# A nanobody at the strands of an NTF2 family protein

The target was a nuclear transport factor 2 (NTF2) family protein from Gammaproteobacteria, or possibly one domain of it. The site lay mostly on β-strands and offered a mixture of hydrophobic side chains, charged groups and exposed backbone.

Target sequence: MSKELELAKYYFDLSNTSDFTAIATLFDEKSTFCTRNLDYFIGVKNIMSMQKAHHGSYQKLHWEVTTVEEVKSGVIRFEFDFSGLNKVNELIQFSGIEYVVIRDGIIRHIDIRSA

Starting nanobody (VHH) sequence: EVQLQASGGGLVQAGGSLRLSCAASGRTRRVNIMAWFRQAPGKEREFVTAISRSGSVTSYTDSVKGRFTISRDNAKNTVYLEMNSLKPEDTAVYYCATDDRAIVRIGGYYYEPDYWGQGTQVTVSS

All structures and outcomes described here were model predictions, untested by experiment. Residues are numbered sequentially along each chain, without an antibody numbering scheme.

In the starting design, the binder's CDR3 loop formed backbone hydrogen bonds with target Leu91 and Gln93. CDR1 met the same residues, while CDR2 reached across to target Lys60, His62 and Asp81. Each new design was made from, and compared with, the best one so far, called the template.

## The CDR2 rim

With S54T+T58G introduced, predicted binding became far looser. Binder Ser54 had rested against target Glu64, and Thr58 had grazed target Leu85. The variant could not be placed reliably on the target. A branched side chain at 54 might have crowded the loop, or glycine at 58 might have loosened it, but neither mutation was tried alone. Both were dropped.

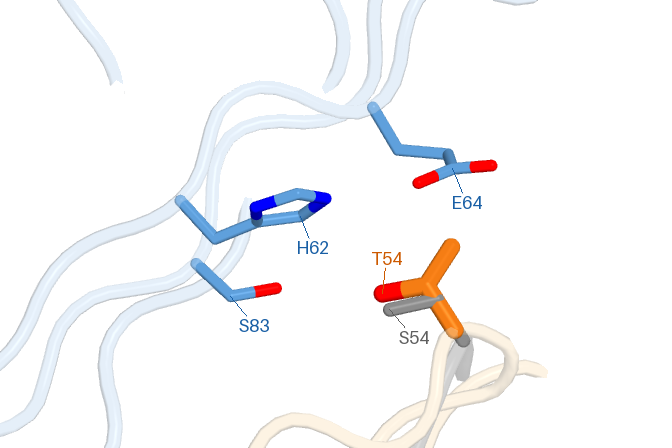
S54T laid onto the earlier pose, with the old side chain gray, the new one orange, and target His62, Glu64 and Ser83 blue. In every panel, a dashed line is a polar contact in that particular model; the discussion ignores those that don't recur across predictions.

## The flanks of CDR3

The A102D+G108P variant's affinity was estimated to be higher than the template's. Binder Asp102, like the alanine before it, only brushed target Gln93, Phe94 and Ser95. Gly108 had scarcely met target Glu90, whereas Pro108 settled against target Asn89. Proline restricts the backbone and may have steadied the loop while adding contact, although its share could not be separated from the aspartate's. This design became the template.

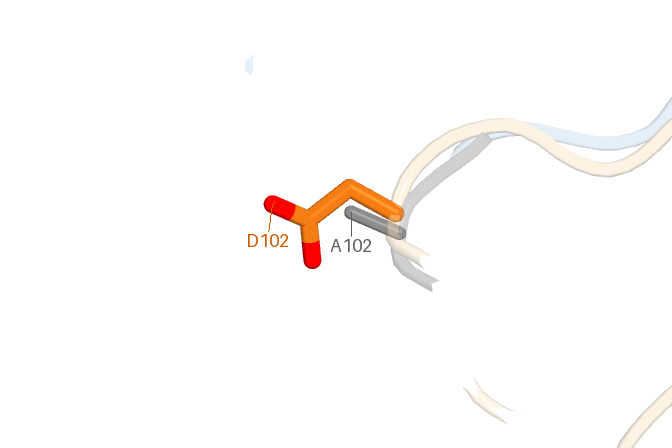
A102D, with no target residue near enough to be drawn.

In the presence of Y110N, modelled binding appeared enhanced. Neither tyrosine nor the smaller asparagine at this binder position kept any lasting contact with the target, so the contacts did not explain the gain. Asn110 was carried forward.

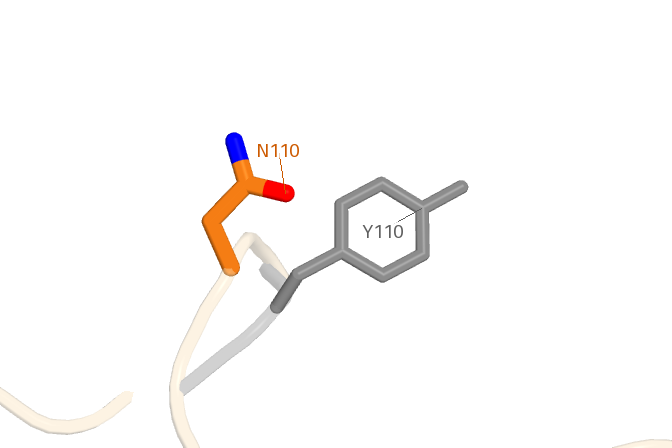
Y110N, with no target residue within drawing distance.

## CDR1 and CDR2 across the strands

Once N32K+S56A+V57I was made, the binder was predicted to grip more tightly than the template. Binder Val57 had covered target Ser83, Gly84, Leu85 and Leu91. Isoleucine, larger by one carbon, kept that patch and also reached target Lys60, Leu61 and His62. Binder Ala56 stayed against His62 but lacked the backbone hydrogen bond that Ser56 had made to Lys60.

In CDR1, Lys32 exchanged the asparagine's hydrogen bond to target Gln93 for packing against Gln93 and Phe94, a role suited to lysine's long aliphatic stem. Binder Ile33 gained contact with target Ile92, while binder Ser52 eased away from Leu91. Broader packing plausibly outweighed the lost hydrogen bonds, and all three mutations entered the template together.

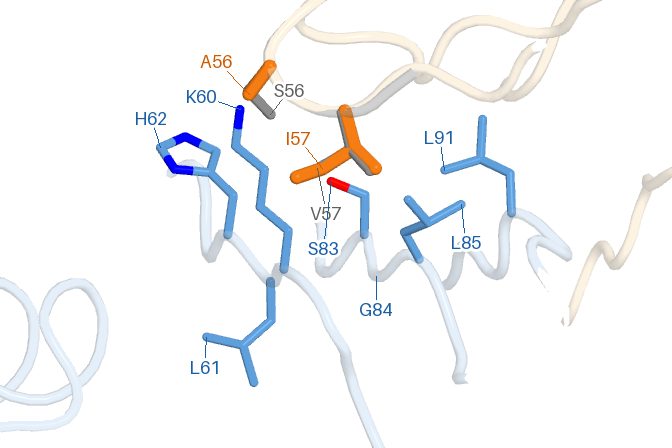
V57I and S56A beside target Lys60, Leu61, His62, Ser83, Gly84, Leu85 and Leu91.

## Around target Glu90

Introducing Y109N left predicted binding steady. Binder Tyr109 had skimmed target Val88, and Asn109 lay just as lightly against target Glu90. The aromatic ring seemed to contribute little at this margin, and the template was unchanged.

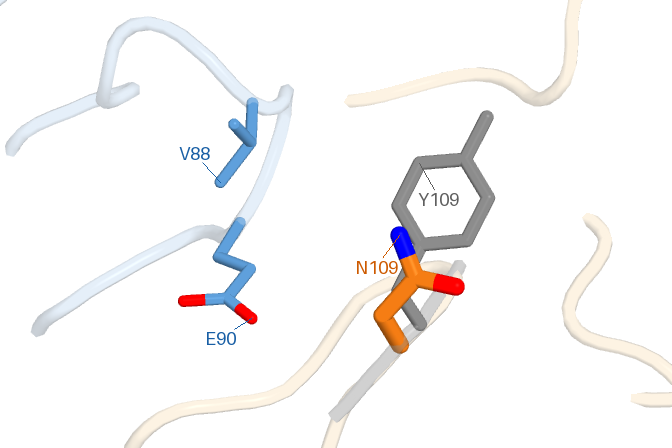
Y109N near target Val88 and Glu90.

The R105I variant's affinity was estimated to be close to the template's. Binder Arg105 had lain against target Glu90 and Ile92 and formed a salt bridge with the glutamate. Isoleucine preserved the packing without the charge, suggesting that nonpolar contact could stand in for the ion pair. The template kept its arginine.

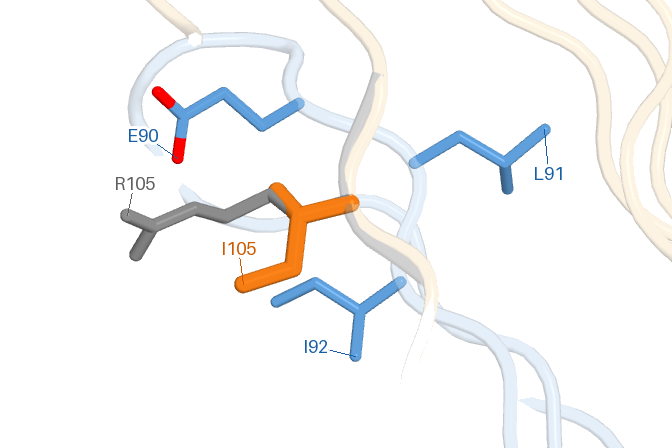
R105I beside target Glu90, Leu91 and Ile92.

In the presence of R30G+R105I, computed binding appeared unaffected. Binder Ile105 again retained the packing and gave up the salt bridge, while position 30 in CDR1 had no persistent target contact as either arginine or glycine. Removing both positive charges brought no evident cost or benefit, and the pair was not adopted.

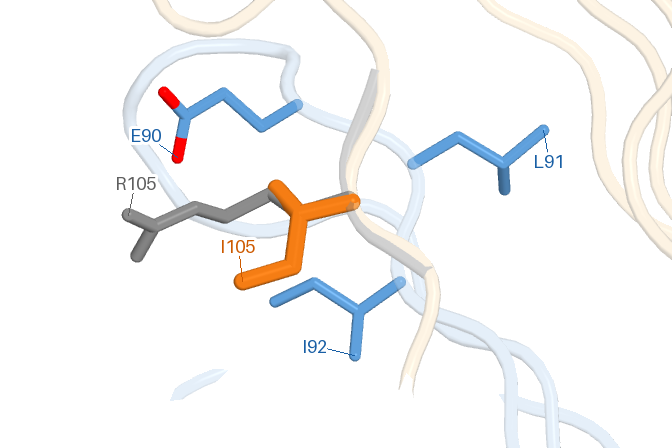
R105I in the R30G+R105I design, with target Glu90, Leu91 and Ile92.

## Around target Leu91

With I33V+I57V+N110P in place, the binder was expected to hold about as tightly as the template. Binder Val33 kept target Gln93 but lost Leu91 and Ile92, Val57 withdrew from target Lys60, Leu61 and His62, and position 110 remained out of steady contact. Binder Lys32 also lost its packing.

New contacts may have compensated: binder Ser52 met target Leu91, Tyr109 met target Glu90, and Ala56 recovered the backbone hydrogen bond to target Lys60. The template stayed as it was.

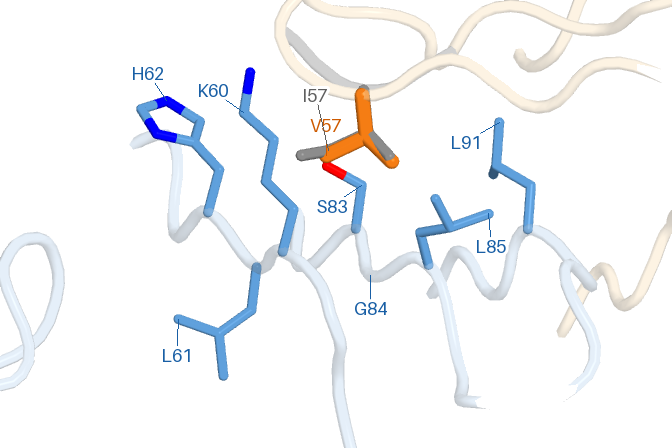
I57V with target Lys60, Leu61, His62, Ser83, Gly84, Leu85 and Leu91.

When I51Y was introduced, the prediction was for much looser binding. Binder Ile51 had only a glancing contact with target Leu91, and the tyrosine variant yielded no dependable pose. This position usually faces into a nanobody's core, so a bulky ring may have disturbed the support beneath CDR2. Isoleucine was retained.

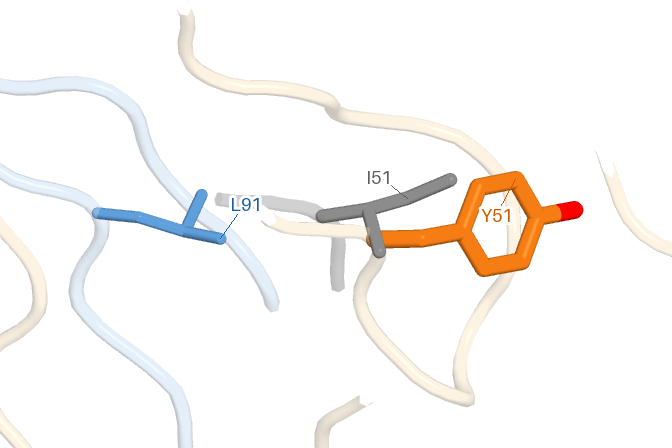
I51Y near target Leu91.

The affinity of R105I+I106V+Y109N was estimated to be near that of the template. Binder Ile105 packed as before without the salt bridge, and Val106 preserved the backbone hydrogen bond between Ile106 and target Leu91. Asn109, replacing a marginal tyrosine, now formed a hydrogen bond to target Glu90. In CDR1, Lys32 lost target Gln93 and Phe94, and Ile33 lost target Ile92. The design was not carried forward.

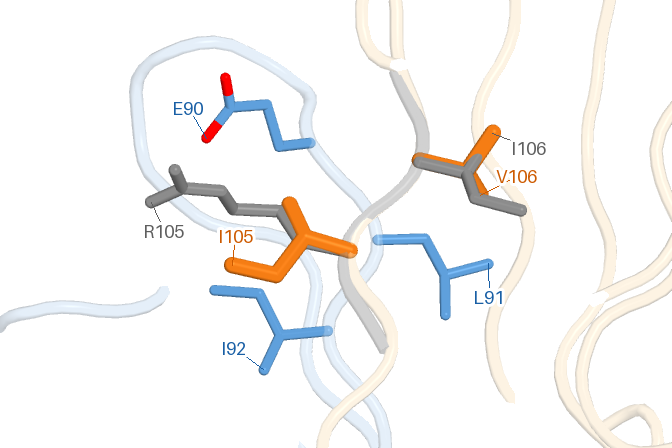
R105I and I106V beside target Glu90, Leu91 and Ile92.

In the presence of I33V+G107A+Y109F, modelled binding appeared greatly diminished. Binder Gly107 had hardly touched target Asn89 and Glu90, but alanine pressed against Glu90, and the neighbouring binder Pro108 left Asn89. Val33 lost target Ile92, Phe109 found no stable partner, and Lys32 lost its packing, although Ile106 gained packing on target Leu91. The added methyl at 107 may have distorted the CDR3 turn, but its effect was not isolated. All three mutations were discarded.

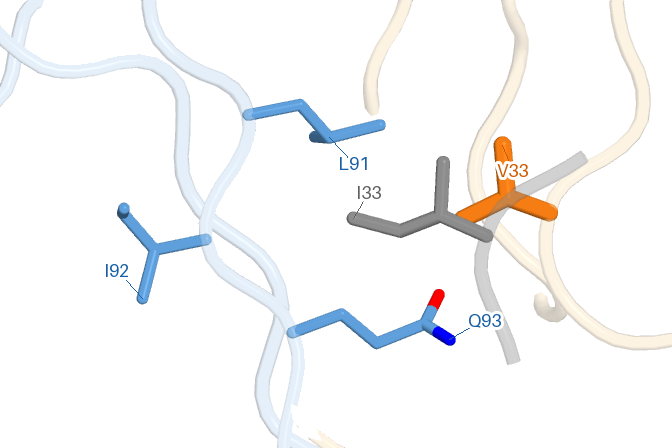
I33V beside target Leu91, Ile92 and Gln93.

Once R105I+I106V was made, the binder was predicted to grip more loosely than the template, which was kept. The backbone bond to target Leu91 survived, but the salt bridge to target Glu90 disappeared, along with the CDR1 contacts also lost in R105I+I106V+Y109N. Since R105I alone had been neutral, the comparison pointed to the shorter side chain at 106. Binder Asn109 had apparently offset that cost in the triple mutant, perhaps through its hydrogen bond to Glu90.

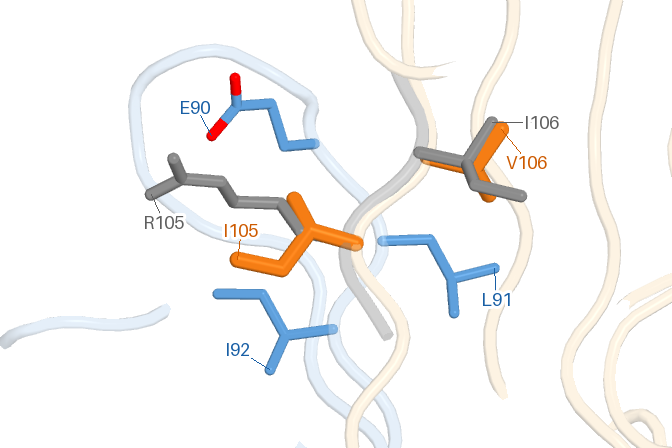
The R105I+I106V pair with target Glu90, Leu91 and Ile92.

Introducing S59H gave steady predicted binding. Binder Ser59 had formed a hydrogen bond to the backbone of target Asn89, whereas the histidine ring leaned on target Leu85 and Asn89. Binder Ile57 meanwhile lost target Gly84 and Leu85. The exchange seemed roughly even, and serine stayed.

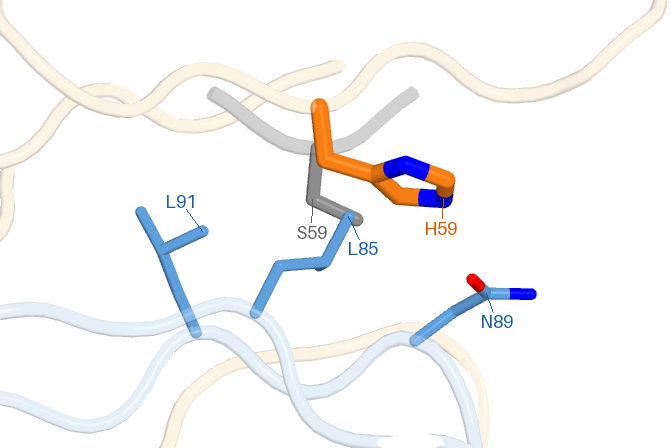
S59H beside target Leu85, Asn89 and Leu91.

The A50M variant's affinity was estimated to be far below the template's. Binder Ala50 had just reached target Leu91. Methionine lay firmly against it, and the binder shifted on the target. Binder Ser52 gained packing on Leu91, and Thr58 and Asp102 gained backbone hydrogen bonds to target Lys60 and Gln93, respectively, but CDR1 lost packing at Lys32 and Ile33. The longer side chain probably acted as a wedge where there was room only for a small one, and it was rejected.

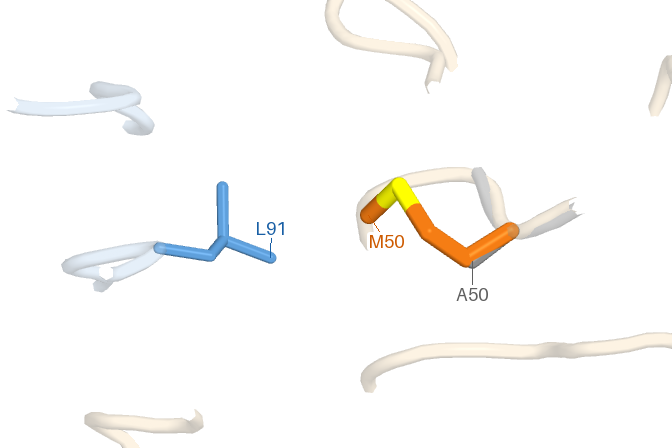
A50M near target Leu91, with the old binder laid onto the new pose.

With S52Q+I57L+G107S present, computed binding appeared sharply diminished. In the template, binder Ser52 had brushed target Ser83, Leu91 and Gln93, Gly107 had skirted target Asn89 and Glu90, and Ile57 had spanned its broad patch. No trustworthy pose emerged for the variant. Enlarging two small residues could have caused crowding, and leucine's different branching could have spoiled the fit at 57. None of the mutations was kept.

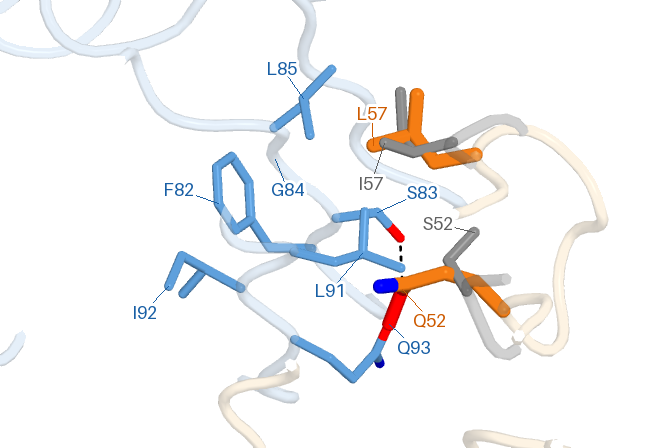
I57L and S52Q with target Phe82, Ser83, Gly84, Leu85, Leu91, Ile92 and Gln93.

After I106V+E112D, the binder was expected to hold the target more loosely than the template. Binder Val106 kept the backbone bond to target Leu91, and neither acid at 112 made sustained contact. Binder Ser52 gained Leu91, while Lys32 again lost its packing and Ile33 lost target Ile92. This fitted a cost from shortening residue 106, though Asp112 may have contributed. The template was retained.

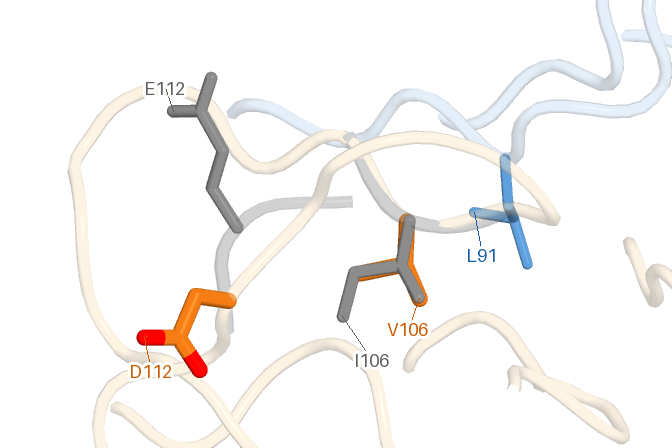
I106V and E112D with target Leu91.

## Near target His62, Asp81 and Gln93

When A56G+D102F was introduced, predicted binding was far looser. Binder Ala56 had rested on target His62, whereas glycine merely grazed target Lys60. Binder Ile57 also lost His62, and Ser54 lost target Glu64. In CDR3, Phe102 reached target Ala115 in place of the aspartate's faint contacts around target Phe94. Either a more flexible CDR2 or the bulky new ring could have been responsible, and both mutations were set aside.

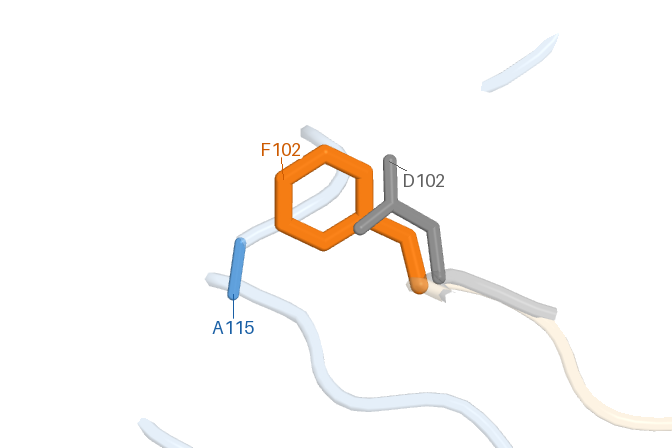
D102F beside target Ala115.

The R53Q variant's affinity was estimated to be lower than the template's. Binder Gln53 kept the backbone hydrogen bond to target Gln93 and added another hydrogen bond to that residue, but a neutral amide could not reproduce arginine's salt bridge with target Asp81. Binder Lys32 also lost target Phe94. Charge seemed to matter more here than at 105, and Arg53 remained.

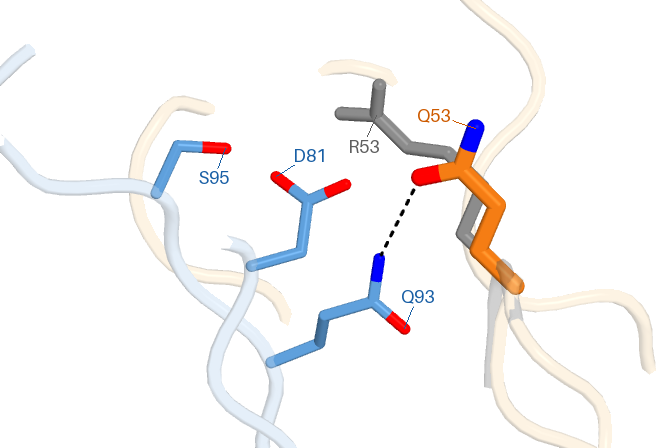
R53Q with target Asp81, Gln93 and Ser95.

## The whole interface

The best design overall carried N32K+S56A+V57I+A102D+G108P+Y110N. It was predicted to bind far better than the starting nanobody, and its interface was modelled with confidence.

Final sequence: EVQLQASGGGLVQAGGSLRLSCAASGRTRRVKIMAWFRQAPGKEREFVTAISRSGAITSYTDSVKGRFTISRDNAKNTVYLEMNSLKPEDTAVYYCATDDRDIVRIGPYNYEPDYWGQGTQVTVSS

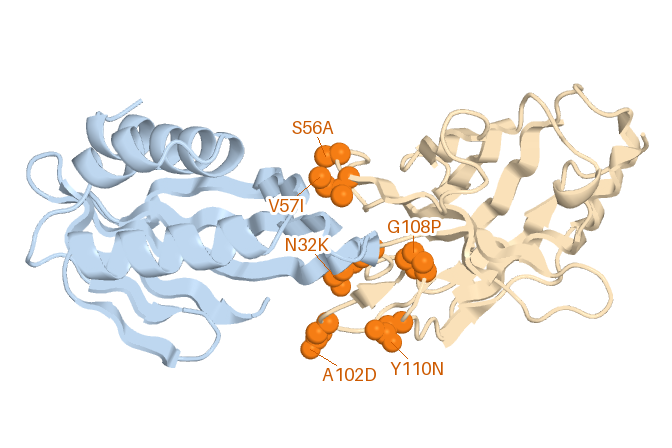
The final complex, with the target pale blue, the binder pale orange and the side chains that differ from the start as orange spheres.

The predictions favoured a binder that paired its CDR3 backbone, at Val104 and Ile106, with target Gln93 and Leu91 and surrounded that pairing with aliphatic packing from Ile33, Ile57 and Ile103. They preferred isoleucine at 106, although valine was tolerated alongside Ile105 and Asn109, and a positive arginine at 53 opposite target Asp81. Binder position 105 accepted arginine or isoleucine, and 59 accepted serine or histidine. Lys32, Ala56 and Ile57 were favoured as a group, Asp102 and Pro108 as a pair, and Asn110 alone.

The predictions argued against added bulk at binder Ala50 and Ile51, near target Leu91. Less directly, because these changes came only in combinations, they discouraged enlarging Ser52, Ser54 or Gly107, placing glycine at 56 or 58, and putting phenylalanine at 102. Residues that scarcely touched the target were not necessarily free to change, and new contacts did not by themselves improve predicted binding.